Side-chain swaps in an antibody Fv against a bacterial ribonuclease H-like protein

The starting design is an antibody Fv modelled against a bacterial 14.7 kDa ribonuclease H-like protein. Its heavy chain lies along a strand and the neighbouring helices of the target, while its light chain reaches an adjoining loop. All structures and changes in binding described here come from computation, and none is a laboratory measurement.

Target sequence: MTLTIHIDGAARGNPGPAAFAAVFLQDGQLLLEEKQFVGKTTNNVAEYLALLHALRRAAQMGARRLHIFSDSELLVRQMTGVYQVRDPKLRQLYEQAQELVRQFEEVRLTHVPRKQNRQADKLCNQALDEAERLGLTDHHPS

Starting design: VH: EVQLVESGGGLVQPGGSLRLSCAASGFTFSSYDMVWVRQAPGKGLEWVAFIEYDESKKYYADTMKGRFTISRDNSKNTLYLQMNSLRAEDTAVYYCTRHNYVNPAKEVWGQGTLVTVSS VL: DIQMTQSPSSLSASVGDRVTITCSASSSVTNVYWYQQKPGKSPKPWIYRTDNLYSGVPSRFSGSGSGTDFTLTISSLQPEDFATYYCQHPSEESFTFGQGTKVEIK

This is the structural model for those sequences.
Amino acid sequence: MTLTIHIDGAARGNPGPAAFAAVFLQDGQLLLEEKQFVGKTTNNVAEYLALLHALRRAAQMGARRLHIFSDSELLVRQMTGVYQVRDPKLRQLYEQAQELVRQFEEVRLTHVPRKQNRQADKLCNQALDEAERLGLTDHHPS
Amino acid sequence: EVQLVESGGGLVQPGGSLRLSCAASGFTFSSYDMVWVRQAPGKGLEWVAFIEYDESKKYYADTMKGRFTISRDNSKNTLYLQMNSLRAEDTAVYYCTRHNYVNPAKEVWGQGTLVTVSS
Amino acid sequence: DIQMTQSPSSLSASVGDRVTITCSASSSVTNVYWYQQKPGKSPKPWIYRTDNLYSGVPSRFSGSGSGTDFTLTISSLQPEDFATYYCQHPSEESFTFGQGTKVEIK
């Protein structure tokens, strides 16, 4: 089984309320869309959480070959070895992602412009909007 | 078992042409980038060319100067190297390798094919 | 173009010795890869992304470095470690190798 996956992570603030999304396709056919609010963190951490979720879900679906698209240049360059991962938080997530990657027959990770990642971006914003409506974001601590 | 088997090497005169093949088996060939590397007798490794899984990008070492063309036929699980205007310094064993930037632990090398350029 | 220069070109050592091989890049690079090659054989992937051992590589091997200077270290040389070692910088557009370091028995 080969899956195509579009991922996105976003935060509103630095750090701020954050969410991730993943869109799973097989042979151009949509199989699954997921989104999740993850609390307060940074954009880069949210992007890695999206990748980790996608890898774990793909394994549960029995996939052996993955093509993952991300609009995060940092994520793609770190995962392909072009950039070193110096931040301790990102390093821990990177190492978890690399361990999961080894379990697949093949993983390809491609950077795409945001306009080619619209559905994942939309799902991220929906998760953040819902979290705000439900009062899950911290606006002003007393 | 994952295998890469190079073929098409042999003796050729300077100025001649030769096409090398690399037959892939035991994995999904169309999902991997591929690389040619050569090694002259008694010398070190020299990168020759790179091709993406879908042929969208091809890169060559500067020393090849437009004489070599990398290509692939994903329906036949085969990588090619077309070598034209051959010179004595092109004498080498030519290796193919499969490449994955995200998971380099999957790198595999063939056994090589010898090209000898001599009068 | 980034040039990779290995030092030394060759060395002689005894079983049990600590061996260090260096690889210098002409400009800053993120990572280097290492390969082991024995006479008459294809190169074997040995270390990826500077300090990660490929499967089956003994733990006496290690890699380190950053910027322009990288090393491969063998903590206690074994008879099966006599080989030529190559460093490489694989970039998005280039796969340049160092010239190699031959490790010989003393």

Numbering runs sequentially along each chain and follows no antibody scheme. In CDR-H3, heavy Val102 rests against target Val101, Val107 and Leu109, and heavy Asn100 hydrogen-bonds to the strand's backbone. Heavy Asp33 forms a salt bridge with target Arg108, while light Arg49 bonds to target Gln98 and the backbone of Met79.

The first trial puts phenylalanine in place of heavy Tyr101, a CDR-H3 residue lying against target Thr80. The swap is predicted to be helpful and enters the working design, the best so far and the basis for the next trial. The ring still meets Thr80 without its hydroxyl, and a salt bridge between light Glu92 and target Arg77 disappears. These contacts do not explain the gain.

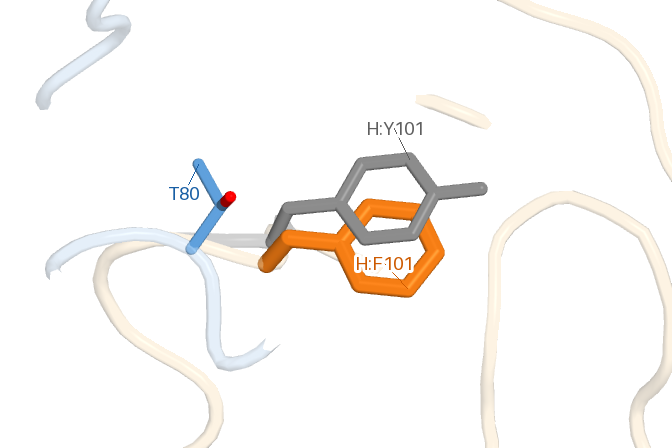
Phenylalanine (orange) in place of heavy Tyr101 (gray), beside target Thr80 (blue). Dashes in these pictures mark polar contacts in a single prediction; some don't hold up in repeat predictions, and the text doesn't count them.

The second trial places serine at light Thr30 in CDR-L1, where threonine touches target Gln84. By the model, the variant is about as likely to bind, so threonine stays. Serine keeps that contact and makes backbone-mediated hydrogen bonds with target Gly81 and Gln84. Light Asn31 also bonds to Gly81, and heavy Tyr53 meets target His67, so added contacts need not improve a prediction.

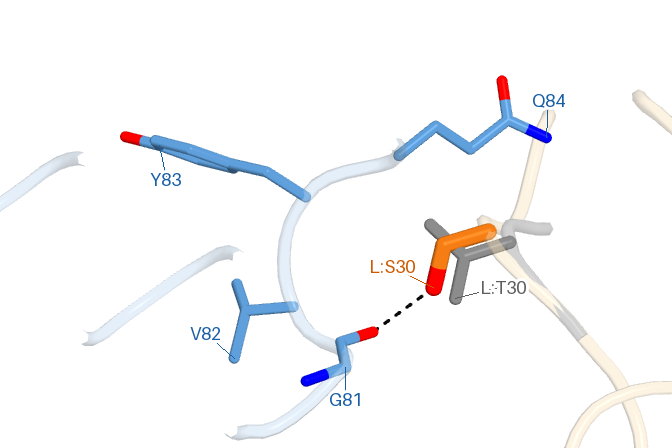
Serine in place of light Thr30, with the target loop from Gly81 to Gln84.

Heavy Tyr32 in CDR-H1 bonds to the backbone of target Glu105 and leans on Glu106. The third trial substitutes isoleucine, which is predicted to be harmless but no help, and is not kept. Isoleucine loses the bond while still touching Glu106, suggesting that the hydroxyl contributes little at this stage.

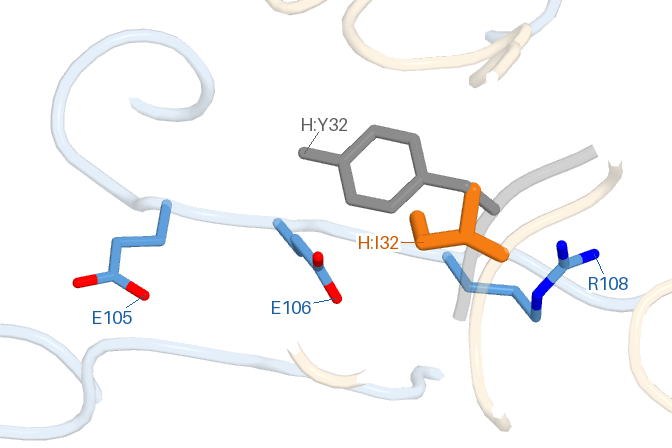
Isoleucine in place of heavy Tyr32, with target Glu105, Glu106 and Arg108.

In the fourth trial, methionine replaces heavy Val102 on the hydrophobic patch of target Val101, Val107 and Leu109. This variant is expected to be a weaker binder and is set aside. Methionine adds contacts with target Met79, Thr80 and Arg108 but leaves Val101, and light Arg49 loses a hydrogen bond to target Tyr94. A compact, branched side chain probably fits the patch better than a long, flexible one.

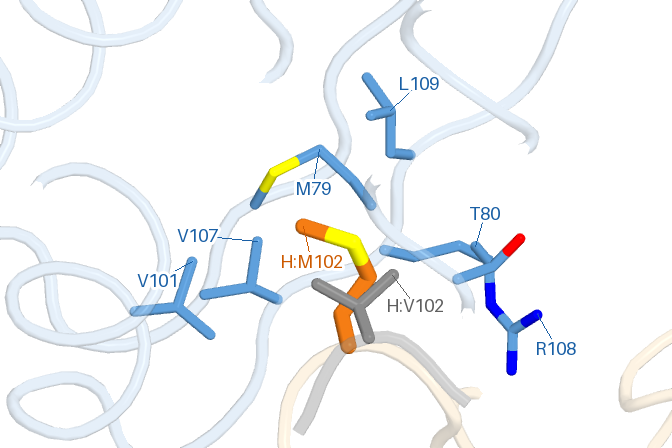
Methionine in place of heavy Val102, with target Met79, Thr80, Val101 and Val107 to Leu109.

The fifth trial tests phenylalanine in place of heavy Tyr32, removing the hydroxyl that reaches the backbone of target Glu105. Predicted binding is essentially unchanged, and tyrosine remains. The ring still rests on target Glu106, which trades a hydrogen bond from heavy Ser31 for one from heavy Asn100. Again the hydroxyl appears dispensable in this setting.

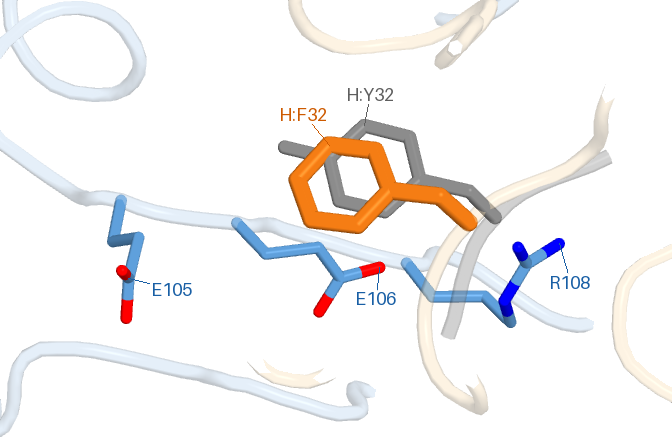
Phenylalanine in place of heavy Tyr32, with target Glu105, Glu106 and Arg108.

The sixth trial puts histidine in place of light Tyr48, a framework residue that only grazes target Arg102. The model finds the variant less likely to bind, and it is dropped. The complex cannot be placed reliably, so the histidine's contacts and the cause of the decline are uncertain.

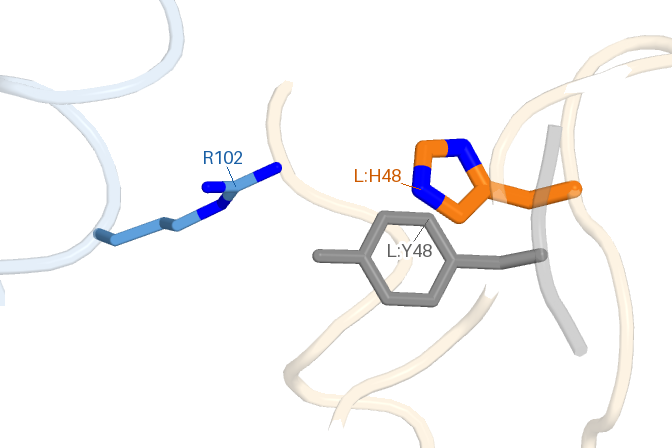
Histidine in place of light Tyr48, near target Arg102.

Heavy Asn103 in CDR-H3 touches target Val101 and bonds to its backbone. The seventh trial lengthens it to glutamine. The result is expected to be a stronger binder and becomes the working design. Glutamine bonds to the backbones of target Val101, Phe104 and Val107 and also lies against Glu106 and Val107. Elsewhere, heavy Tyr53 gains contact with target His67, and heavy Tyr32 loses its bond to target Glu105. The extra methylene probably lets the amide reach backbone groups that asparagine cannot.

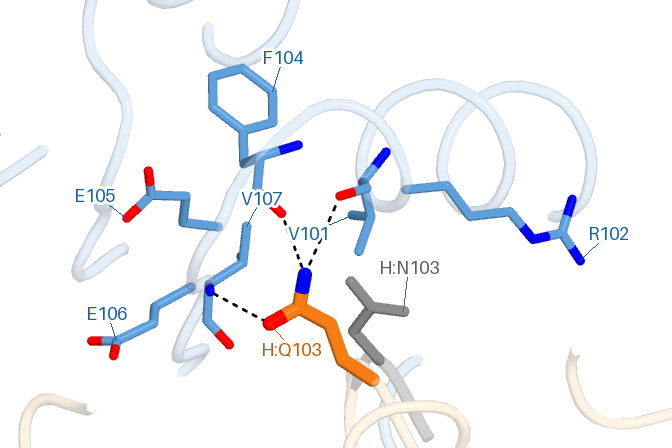
Glutamine in place of heavy Asn103, with target Val101, Phe104, Glu106 and Val107.

The eighth trial introduces tryptophan in place of heavy Ala105, a CDR-H3 residue with no consistent target contact. This swap is predicted to be helpful and is carried forward. Tryptophan lies against target Val101 and Arg102, while light Thr30 gains contact with target Tyr83 and light Asn31 bonds to the backbone of target Gly81. The broad indole plausibly covers helix surface beyond alanine's reach, and such rings suit both valine and arginine as neighbours.

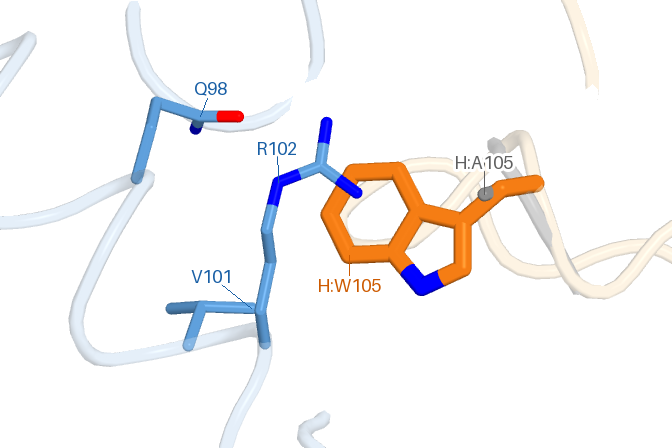
Tryptophan in place of heavy Ala105, with target Gln98, Val101 and Arg102.

Glycine replaces heavy Ser31 of CDR-H1 in the ninth trial. Serine hydrogen-bonds to target Glu106 and, through its own backbone, to target Arg108. The variant is more likely to bind, by the model, and glycine joins the working design. Only the bond to Arg108 survives, so the contacts do not account for the gain. Glycine may let the loop settle more easily.

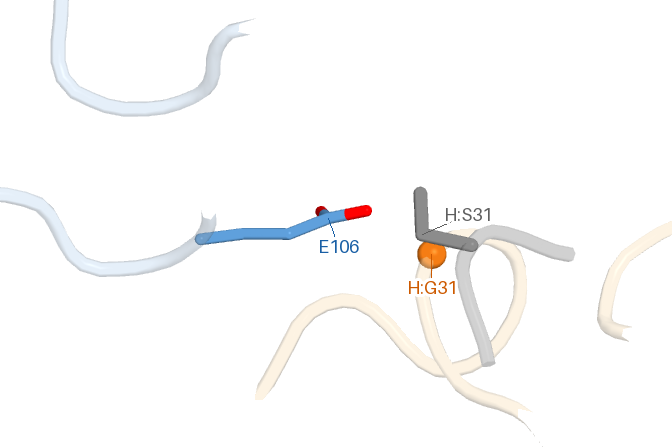
Glycine in place of heavy Ser31, beside target Glu106.

The tenth trial puts histidine in place of heavy Tyr53, which sits in CDR-H2 against target His67 and Arg108. The variant is expected to bind about equally well, so tyrosine is retained. Histidine gives up His67 but stays against Arg108 and hydrogen-bonds to it, perhaps an even trade.

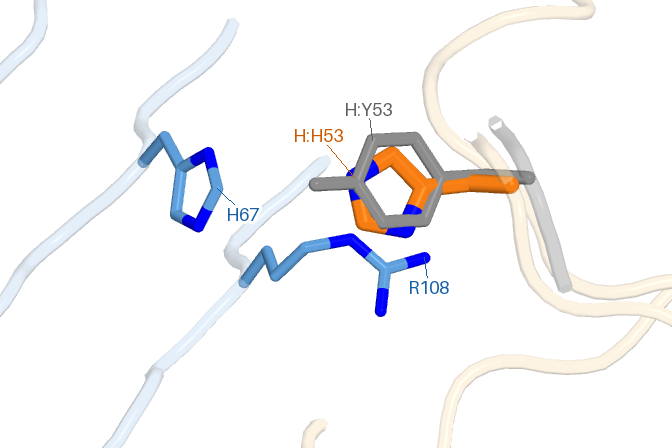
Histidine in place of heavy Tyr53, with target His67 and Arg108.

In the eleventh trial, leucine replaces heavy Tyr32, which in the working design again bonds to the backbone of target Glu105. The swap is predicted to be harmful and is discarded. Leucine touches target Glu106 instead and heavy Lys106 meets target Glu105, but heavy Gly31 loses its backbone bond to target Arg108. Since isoleucine and phenylalanine were tolerated, a disturbed loop may matter more than the missing hydroxyl, although those swaps were made in an earlier design.

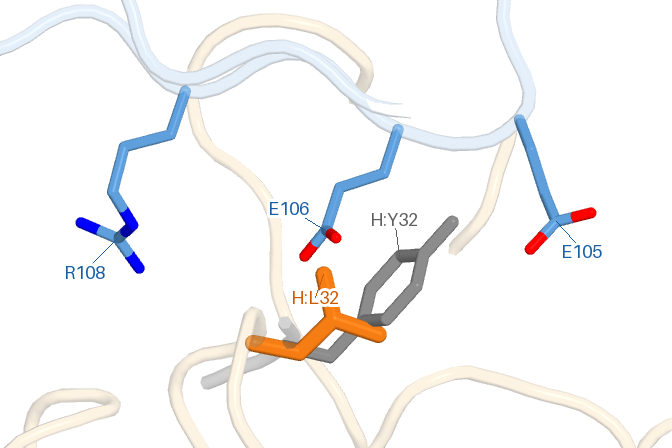
Leucine in place of heavy Tyr32, with target Glu105, Glu106 and Arg108.

The twelfth trial sets tyrosine in place of heavy Gln103, which bonds to the backbones of target Val101, Phe104 and Val107. By the model, this variant is far less likely to bind, and glutamine stays. No dependable arrangement of the complex emerges. A bulky ring presumably cannot reproduce the bonding of a slender amide.

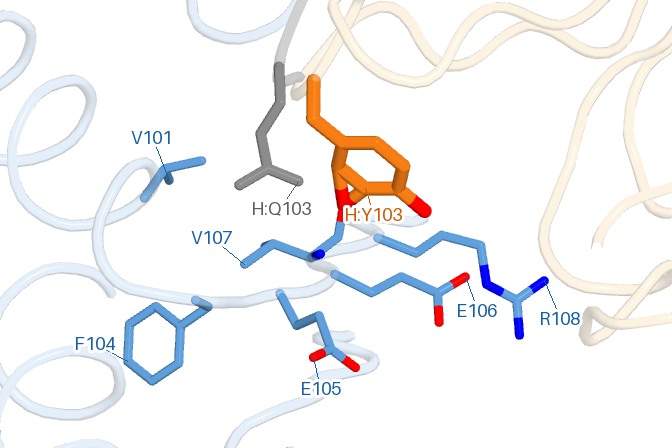
Tyrosine in place of heavy Gln103, with target Val101 and Phe104 to Arg108.

The thirteenth trial puts tyrosine in place of heavy Asn100, a hydrogen-bond partner of the target Val107 backbone. The variant is expected to be a much weaker binder and is not adopted. Tyrosine still bonds to that backbone and also presses on target Glu106 and Val107, so the contacts alone do not explain the drop. The larger side chain may crowd the strand.

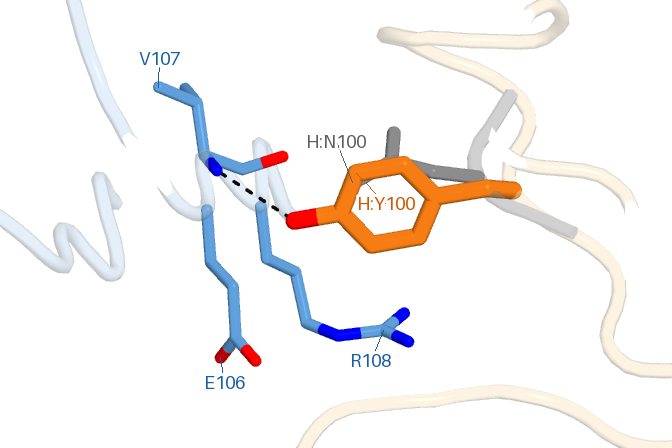
Tyrosine in place of heavy Asn100, with target Glu106, Val107 and Arg108.

The fourteenth trial restores tyrosine in place of heavy Phe101, which rests on target Thr80. The reversal is predicted to be harmless, with no gain, and phenylalanine stays. Either ring touches Thr80, and the earlier advantage of phenylalanine seems to depend on the surrounding design.

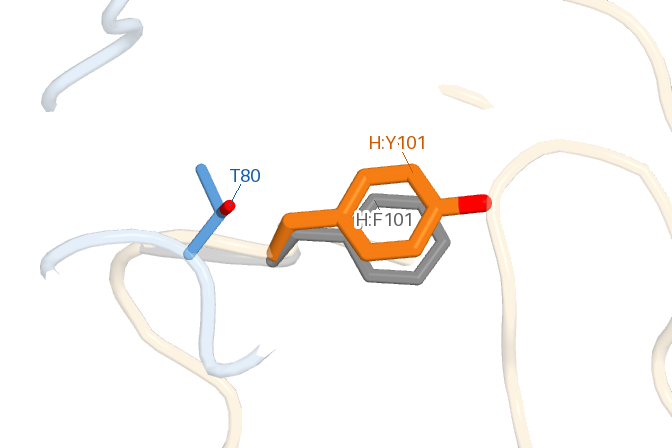
Tyrosine in place of heavy Phe101, beside target Thr80.

The best design overall is the one reached in the ninth trial, carrying heavy Gly31, Phe101, Gln103 and Trp105 with an unchanged light chain. By the model, it is far more likely to bind than the starting design, and its interface is predicted with confidence.

Final design: VH: EVQLVESGGGLVQPGGSLRLSCAASGFTFSGYDMVWVRQAPGKGLEWVAFIEYDESKKYYADTMKGRFTISRDNSKNTLYLQMNSLRAEDTAVYYCTRHNFVQPWKEVWGQGTLVTVSS VL: DIQMTQSPSSLSASVGDRVTITCSASSSVTNVYWYQQKPGKSPKPWIYRTDNLYSGVPSRFSGSGSGTDFTLTISSLQPEDFATYYCQHPSEESFTFGQGTKVEIK

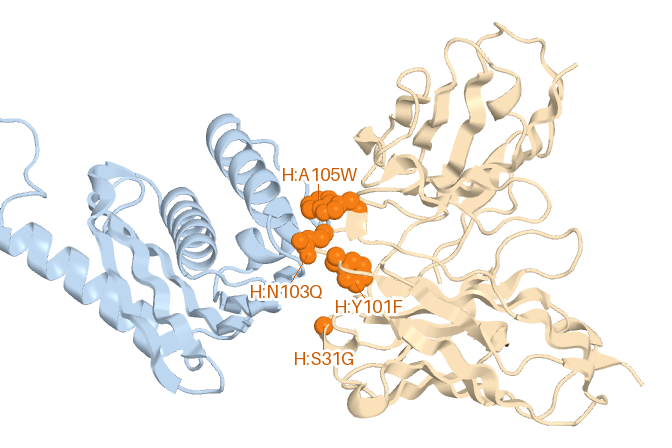
The final complex, with the target in pale blue, the binder in pale orange and side chains that differ from the start as orange spheres.

The predictions favor a binder whose CDR-H3 combines bonds to the target's backbone with well-fitted hydrophobic contact. That means a small amide at heavy 100, an aromatic ring at heavy 101 against target Thr80, compact valine at heavy 102, glutamine at heavy 103, and tryptophan at heavy 105 over target Val101 and Arg102. Around this core, glycine is favored at heavy 31, where it joins heavy Asp33 and Tyr53 in holding target Arg108. Light Thr30 and Asn31 bond to the target loop's backbone, and light Tyr48 and Arg49 to its helices. Serine at light 30 and histidine at heavy 53 are tolerated, while heavy 32 accepts only some replacements. The predictions argue against tyrosine at heavy 100 or 103 above all, and also against methionine at heavy 102, leucine at heavy 32 and histidine at light 48.